# Reading a minibinder's interface with a Ferrovibrio PAS domain protein

Our starting design is a 71-residue minibinder that lays helices 1 and 4 across the strands and neighbouring loops of its target, a PAS domain-containing protein from Ferrovibrio. Every structure and binding effect here is computed; none is measured at the bench.

The target: MILEGNPVLKAARDFWRSLPQPVNIPDIRLLDVATIPREILPHLIIAETTNANFDLSRFRLVGSEIGRWFREMPEGMDAKAYGQLTDPAYIRHMRDTLAELIQRRRPIYCRSLYTLPADGDTSATLVTAERLALPMADGGTAVGCVLIVETLHVTGGLEGPLRLLPPERHVVVRHDALEVVALL

The starting binder: DTFKEVARILKDFLEKNLTDEMFEKLPEELRKFVPATFKAADDGDEDEKDKFLDLVMEQQPKLDAFIKRNR

A model of the two together, with the target as the first chain:
Amino acid sequence: MILEGNPVLKAARDFWRSLPQPVNIPDIRLLDVATIPREILPHLIIAETTNANFDLSRFRLVGSEIGRWFREMPEGMDAKAYGQLTDPAYIRHMRDTLAELIQRRRPIYCRSLYTLPADGDTSATLVTAERLALPMADGGTAVGCVLIVETLHVTGGLEGPLRLLPPERHVVVRHDALEVVALL
Amino acid sequence: DTFKEVARILKDFLEKNLTDEMFEKLPEELRKFVPATFKAADDGDEDEKDKFLDLVMEQQPKLDAFIKRNR
């Protein structure tokens, strides 16, 4: 099973499944943020979405591990401003993921592989990112919000856990989007 | 090119961080992943690129956890 090796994403899936689903997906208006499991919260993004256009999504909440991975805290920032800090292929990948999420109304599992170049005394590294995108309604029947839970796995030994360099300094190797059927 | 760069980064990491003693302790999947990485770095076949990258994304998190636990 895709999530078996990632306890954070498994916890996120289990949490999402445990929520009331009045329109066959949970509703963000019914979500008490105090009930979000502590193991997923640092890895969580809550994004408002108006359509499949990730550029127009607005970040309502950004977990502390996500903020530490980027030099800037994107809370209150729309995805367009965030996209200027992130690789265009990632933005395209997230647009495709949101389109699938909105259409299928089911969780989508994503993964990405990047290389980070050597920098001074720091060896070149690999970063594998795993993401779970979870659809939420926002008072209606349509998907109006998404929970994104993300973990990073780094090789090559970095100074402390995980500062991603600005997008122009890392190389995207691959983005994959996989449907997680077991969450149905 | 990025395929070989991935393999070279992993090979470099493994050469610096994986002792012979640690290699003998690897779970079977990871033990197979190590020589696959060296082969990809040294004489990797581009026809096998997608298969190798799938393996990297599956195994790298496990390998990193193993090495951190056994340092």
């Amino acid at each position: 099973m895709i999530l078996e090796g990632n306890p954070v994403l498994k916890a996120a899936r289990d949490f999402w499944r445990s929520l009331p689903q009045p329109v066959n997906i949970p509703d963000i208006r019914l979500l008490d943020v105090a009930t979000i499991p502590r193991e997923i919260l640092p890895h969580l993004i809550i994004a408002e979405t108006t359509n499949a256009n990730f550029d127009l999504s607005r970040f309502r909440l950004v977990g502390s591990e996500i903020g530490r991975w980027f030099r800037e805290m994107p809370e209150g920032m729309d995805a367009k401003a965030y996209g200027q800090l992130t690789d265009p292929a990632y933005i395209r990948h997230m647009r495709d993921t949101l389109a699938e999420l909105i259409q299928r109304r089911r969780p989508i599992y994503c993964r990405s592989l990047y290389t980070l170049p050597a920098d001074g005394d720091t060896s070149a590294t690999l970063v594998t990112a795993e993401r779970l995108a979870l659809p939420m309604a926002d008072g209606g029947t349509a998907v109006g919000c998404v929970l994104i839970v993300e973990t990073l796995h780094v090789t090559g030994g970095l100074e402390g856990p995980l500062r991603l360099l600005p997008p122009e300094r890392h190389v995207v190797v691959r983005h994959d989007a996989l449907e997680v059927v077991a969450l149905l | 090119d990025t395929f070989k760069e991935v393999a070279r980064i992993l090979k470099d990491f493994l050469e610096k961080n994986l002792t012979d003693e640690m290699f003998e302790k690897l779970p079977e999947e990871l033990r197979k992943f190590v020589p696959a990485t060296f082969k990809a770095a040294d004489d990797g076949d581009e026809d096998e690129k997608d298969k190798f990258l799938d393996l990297v994304m599956e195994q790298q998190p496990k390998l990193d956890a193993f090495i951190k636990r056994n340092r």

The binder's V6, I9, L10, L53 and V56 cover a hydrophobic patch formed by the target's L113, L126 and V173. Beside it, the binder's D50 and D54 form salt bridges with the target's R174. This design is our initial baseline, the best so far, against which we judge a variant. Mutations are always in the binder, and the residues they touch are the target's.

## D54W, V56Y and M57H

We begin in helix 4. D54 pairs with R174, V56 rests on L113, and M57 lies across R111, S112, L113 and R174. When these mutations enter the baseline, predicted binding is greatly weakened. No reliable pose emerges, but losing a salt bridge while forcing rings into a snug surface is a plausible cause.

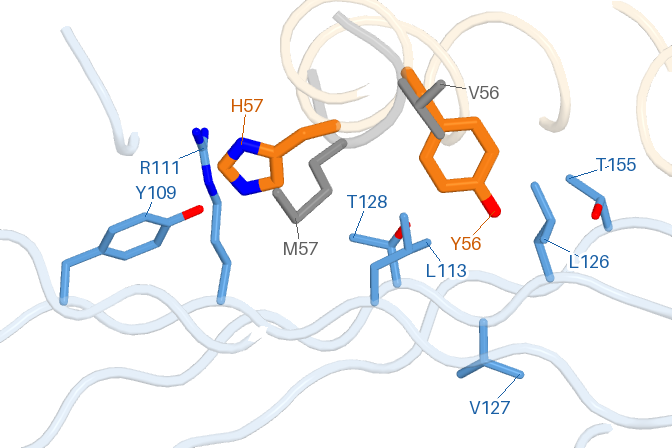
M57H and V56Y, laid onto the earlier pose near R111, L113 and L126, with old side chains gray, new ones orange and target residues blue. Each close-up shows one of several predicted models, with close polar atoms joined by dashes; some don't hold up in repeat predictions, and the text doesn't count them.

## E5V, L53G and E58Y

E5, in helix 1, grazes T115. In helix 4, L53 sits against V173 and E58 just reaches R111. Incorporating these mutations is expected to reduce affinity. The pose is again uncertain. Glycine removes a hydrophobic side chain and tends to destabilize helices, which makes it a suspect.

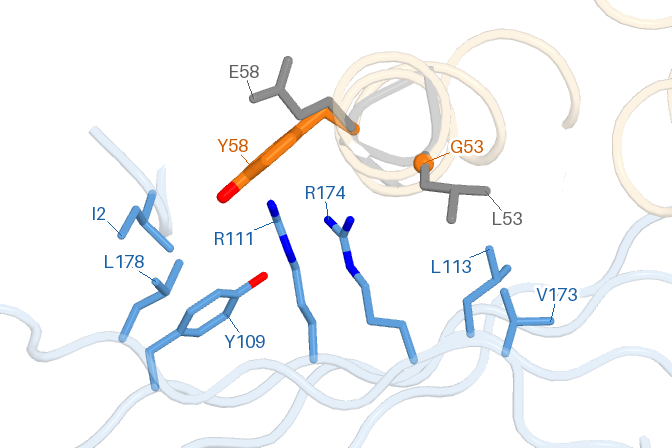
E58Y and L53G, laid onto the earlier pose near R111, V173 and R174.

## E5D, D50N and M57E

Here we change the peripheral E5, D50 with its bridge to R174, and M57 with its broad footprint around L113. Predicted binding worsens sharply, leaving no dependable pose. Asparagine cannot form the salt bridge, and glutamate may be costly to bury where methionine lay.

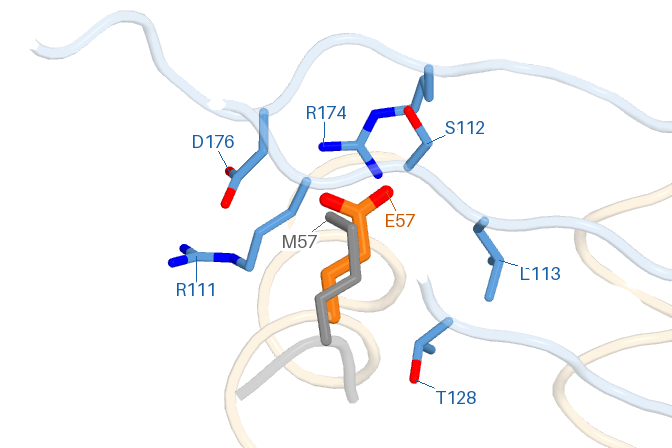
M57E among the target's R111, L113, R174 and D176.

## V6M, K16L and Q60R

V6 nestles among L113, L126 and V173, K16 brushes S123, and Q60 hydrogen-bonds to T128 and the H153 backbone. We alter all three, and the binder's modelled grip is greatly loosened. Without a trustworthy pose, we can only suggest that the longer side chains at 6 and 60 crowd the interface.

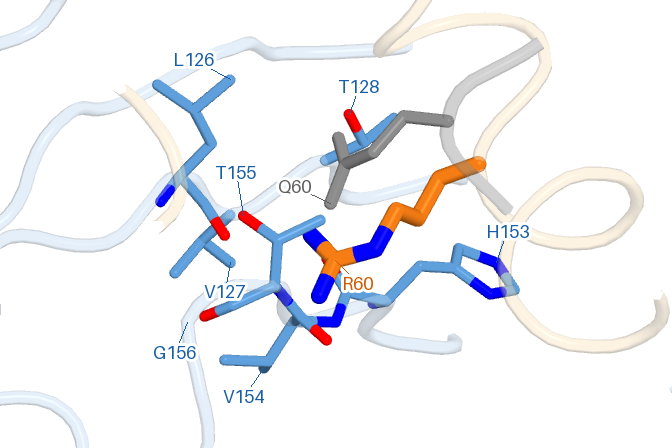
Q60R, laid onto the earlier pose near T128, H153 and T155.

## T2E, E5N and E58D

Now consider three marginal contacts: T2 with V171 and V173, E5 with T115, and E58 with R111. With these mutations, the modelled complex seems more tightly bound, and it becomes our baseline.

E2 settles against both valines, while N5 still only grazes T115. D58 forms a salt bridge with R111, which also gains a hydrogen bond to the binder's M57 backbone. The shorter acid may position its charge better, though the credit belongs to the whole set.

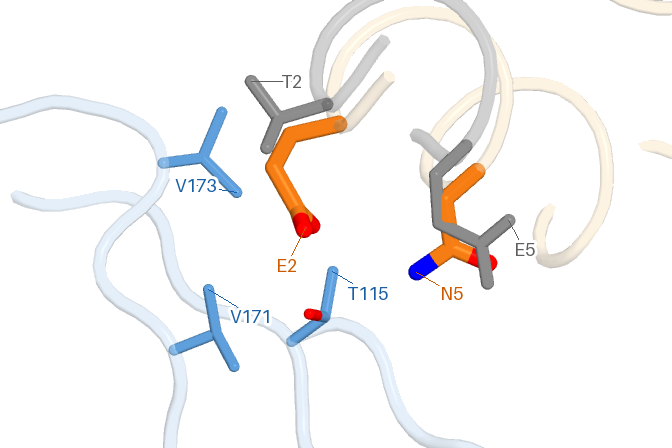
T2E and E5N beside the target's T115, V171 and V173.

## L10M, P35K and Q60A

L10 leans on L126, and P35, in helix 3, has no lasting target contact. Q60 now hydrogen-bonds to T128, T155 and the H153 backbone. This variant is predicted to bind more strongly than the baseline, so we carry all three mutations forward.

M10 stays on L126, K35 makes no steady contact, and A60 merely skims T155. The M57 backbone bond goes, but the binder's D64 now hydrogen-bonds to H153 and its F13 meets G156. Perhaps a small residue at 60 lets helix 4 settle differently, making up for the lost bonds.

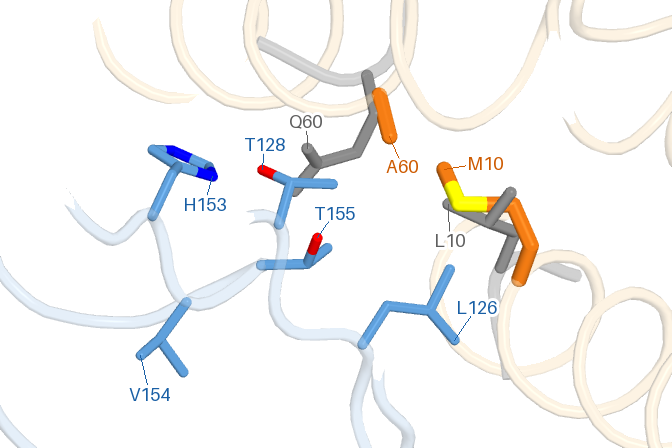
Q60A and L10M near the target's L126, T128, H153 and T155.

## N5H, L53M and K68W

N5 lightly touches T115, and L53 covers V173 and R174. K68, late in helix 4, bonds to the G157 backbone and lies against E159. When we introduce these mutations, computed binding is much weakened.

H5 gains packing with T115 and M53 keeps the leucine's partners. W68, however, loses the backbone bond and scarcely reaches E159, and the binder's D50 loses its bridge to R174. Those polar losses may outweigh the added packing.

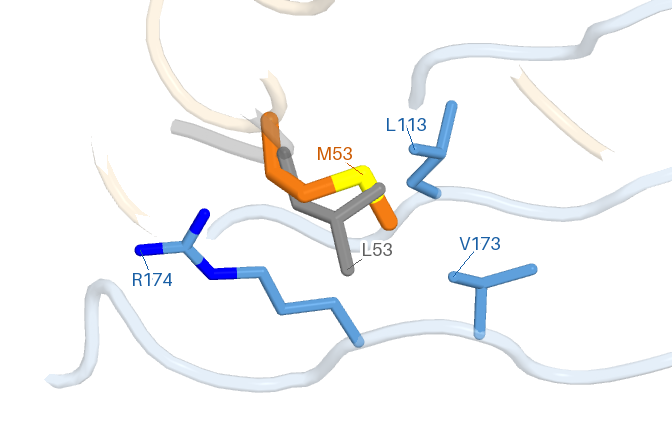
L53M beside the target's L113, V173 and R174.

## A65D

A65, in helix 4, has no steady contact with the target. Incorporating aspartate here is predicted to boost affinity, and this becomes the baseline.

D65 only brushes H153, while the binder loses a D50 backbone bond to R174 and M57's contact with S112. The gain belongs to this one mutation, yet the contacts don't explain it.

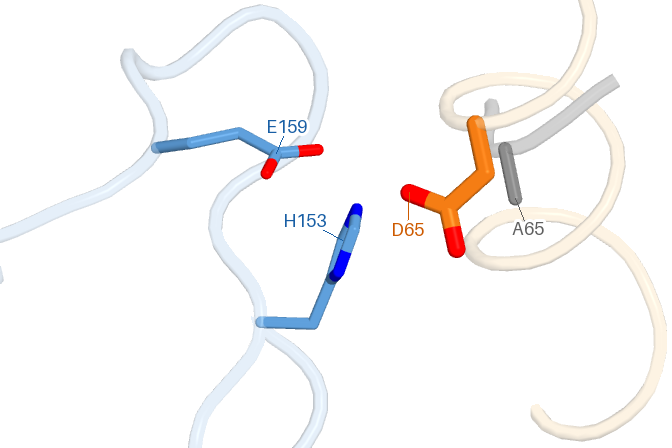
A65D with the target's H153 and E159.

## V6I, F13Y and A60R

V6 sits among L113, L126 and V173, F13 lies on T155 and G156, and A60 skims T155. With all three enlarged, predicted binding worsens markedly.

I6 trades L113 for T115, and Y13 keeps the same partners. R60 reaches L126 and restores the hydrogen bonds glutamine made, but the binder's D54 loses a salt bridge it has acquired with R111. Extra bulk may shift the helices, so recovering hydrogen bonds need not pay.

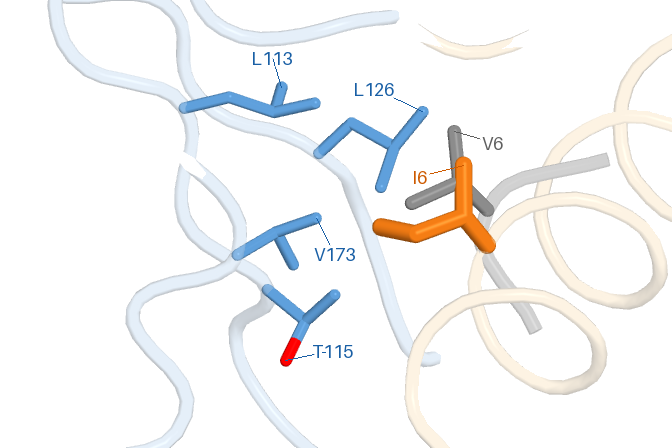
V6I among the target's L113, T115, L126 and V173.

## E2D, D58N and D64G

E2 rests on V173 and D58 pairs with R111. D64 lies against H153 and T155, hydrogen-bonding to H153 and the G156 backbone. We replace these acids, and the computed grip is substantially loosened.

D2 makes only glancing contacts, N58 reduces the salt bridge to a hydrogen bond, and G64 loses hold of the target. The binder's K16 also loses a hydrogen bond to S123, and D54 its bridge to R111. Weakening several anchors together probably accounts for the drop.

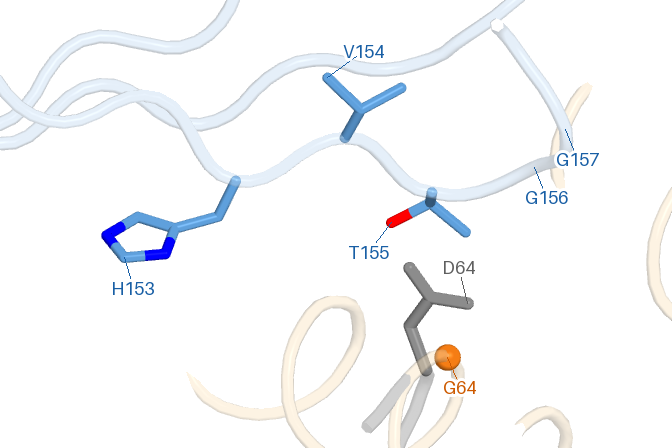
D64G beside the target's H153, T155 and G156.

## E2A, D58N and D64E

We return to the same positions: E2 on V173, D58 at R111, and D64 at H153, T155 and G156. With this set, the modelled complex seems far more loosely bound.

E64 keeps all of aspartate's contacts, but A2 hardly reaches V173 and N58 again offers only a hydrogen bond. That points toward positions 2 and 58, without clearing the longer acid at 64.

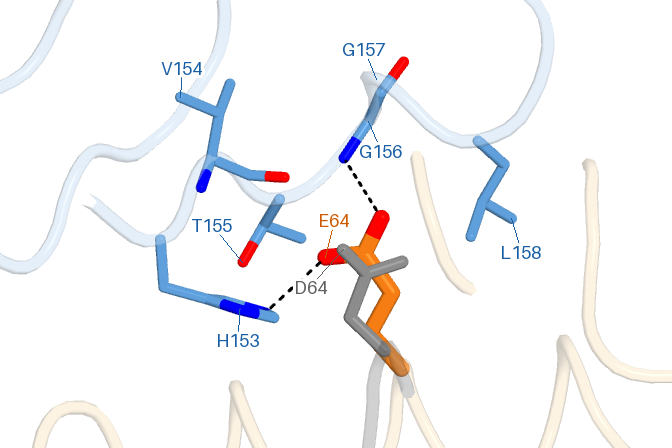
D64E beside the target's H153, T155 and G156.

## F13W, D54E and P61T

F13 covers T155 and G156, D54 bridges R111 and R174 despite the like charge of nearby D176, and P61 rests on T128 and H153. This variant is expected to bind much more weakly than the baseline.

W13 keeps its partners and T61 retains only H153. E54 loses both salt bridges, suggesting that side-chain length matters here as well as charge.

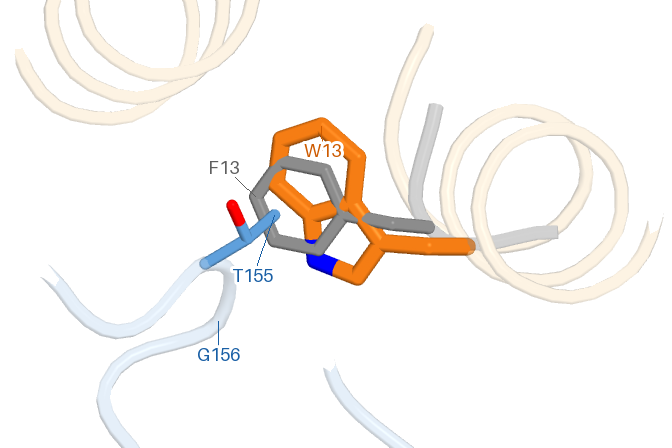
F13W against the target's T155 and G156.

## F13E, M57F and D58H

F13 lies on the loop at T155 and G156, M57 spans R111, L113 and T128, and D58 pairs with R111. When these mutations are introduced, predicted binding is severely weakened.

F57 keeps methionine's partners and adds S112, but E13 just grazes G156 and H58 just grazes R111. The bonds from the binder's K16 to S123 and D64 to G156 also disappear. Losing both the ring and the salt bridge is a likely cause.

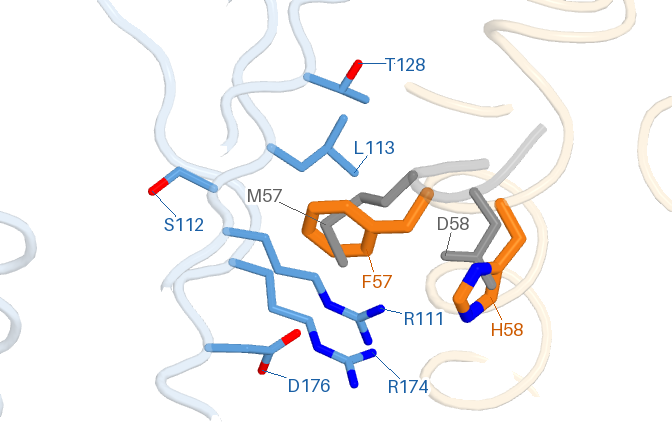
M57F and D58H near the target's R111, L113 and T128.

## D64A

Here we change only D64, which hydrogen-bonds to H153 and the G156 backbone and touches T155. Incorporating alanine is expected to reduce affinity greatly.

A64 retains only T155. Farther away, the binder's K16 lets go of S123 and D54 of R111. This isolates the value of the aspartate, whose hydrogen bonds seem to steady the wider interface.

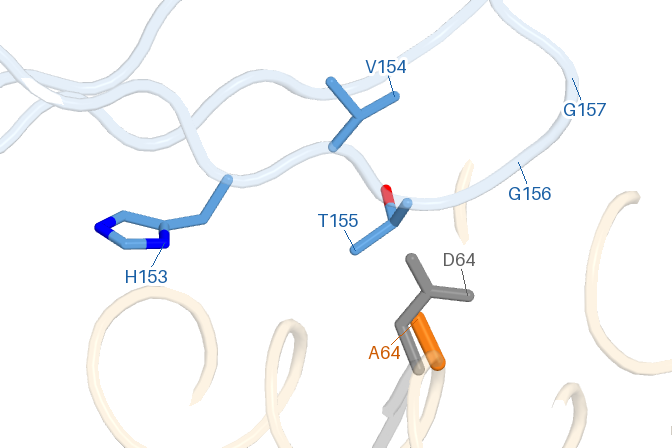
D64A beside the target's H153, T155 and G156.

## K16E, D64S and K68R

K16 bonds to S123, D64 holds H153, T155 and G156, and K68 now only skims V154, G156 and G157. Predicted binding with these mutations worsens considerably.

R68 gains backbone bonds to V154 and G156. S64 keeps T155 and G156 but loses H153, E16 has no steady contact, and the binder's D54 again loses R111. The new bonds apparently cannot compensate.

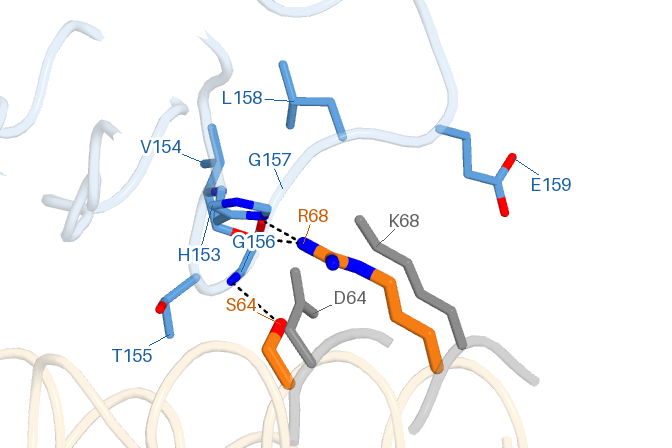
D64S and K68R near the target's H153, V154 and G156.

## What this target wants

The best design is the A65D variant, which also carries T2E, E5N, L10M, P35K, E58D and Q60A. It is predicted to bind far better than the start, with a confidently modelled interface.

Its sequence: DEFKNVARIMKDFLEKNLTDEMFEKLPEELRKFVKATFKAADDGDEDEKDKFLDLVMDQAPKLDDFIKRNR

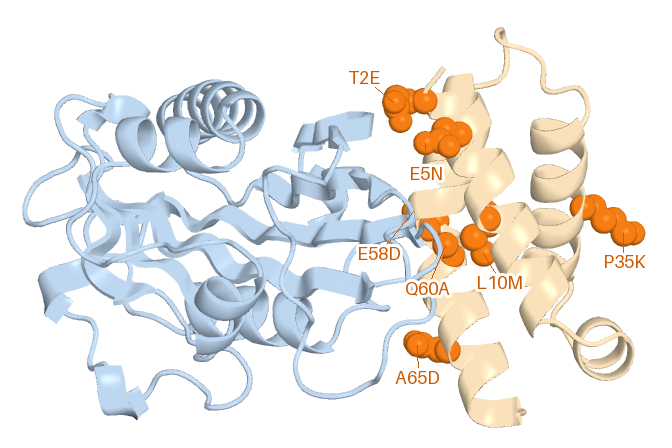
The whole final complex, target pale blue and binder pale orange, with side chains that differ from the start as orange spheres.

The predictions favor a hydrophobic centre: the binder's V6, I9, M10, L53, V56 and M57 over the target's L113, L126 and V173. At the edges, the binder's E2 rests on V173, F13 on T155 and G156, and P61 on T128 and H153, while K16 bonds to S123.

They also favor short acids along helix 4. The binder's D50, D54 and D58 engage the target's R174 and R111, and D64 hydrogen-bonds to H153 and the G156 backbone. Aspartate at 64 and 65 has the most direct support, from single mutations; the other preferences are inferred from contacts and grouped changes.

Finally, the predictions favor keeping position 60 small, and argue against crowding the centre, neutralizing or lengthening the bridging aspartates, or trading them for extra contacts elsewhere.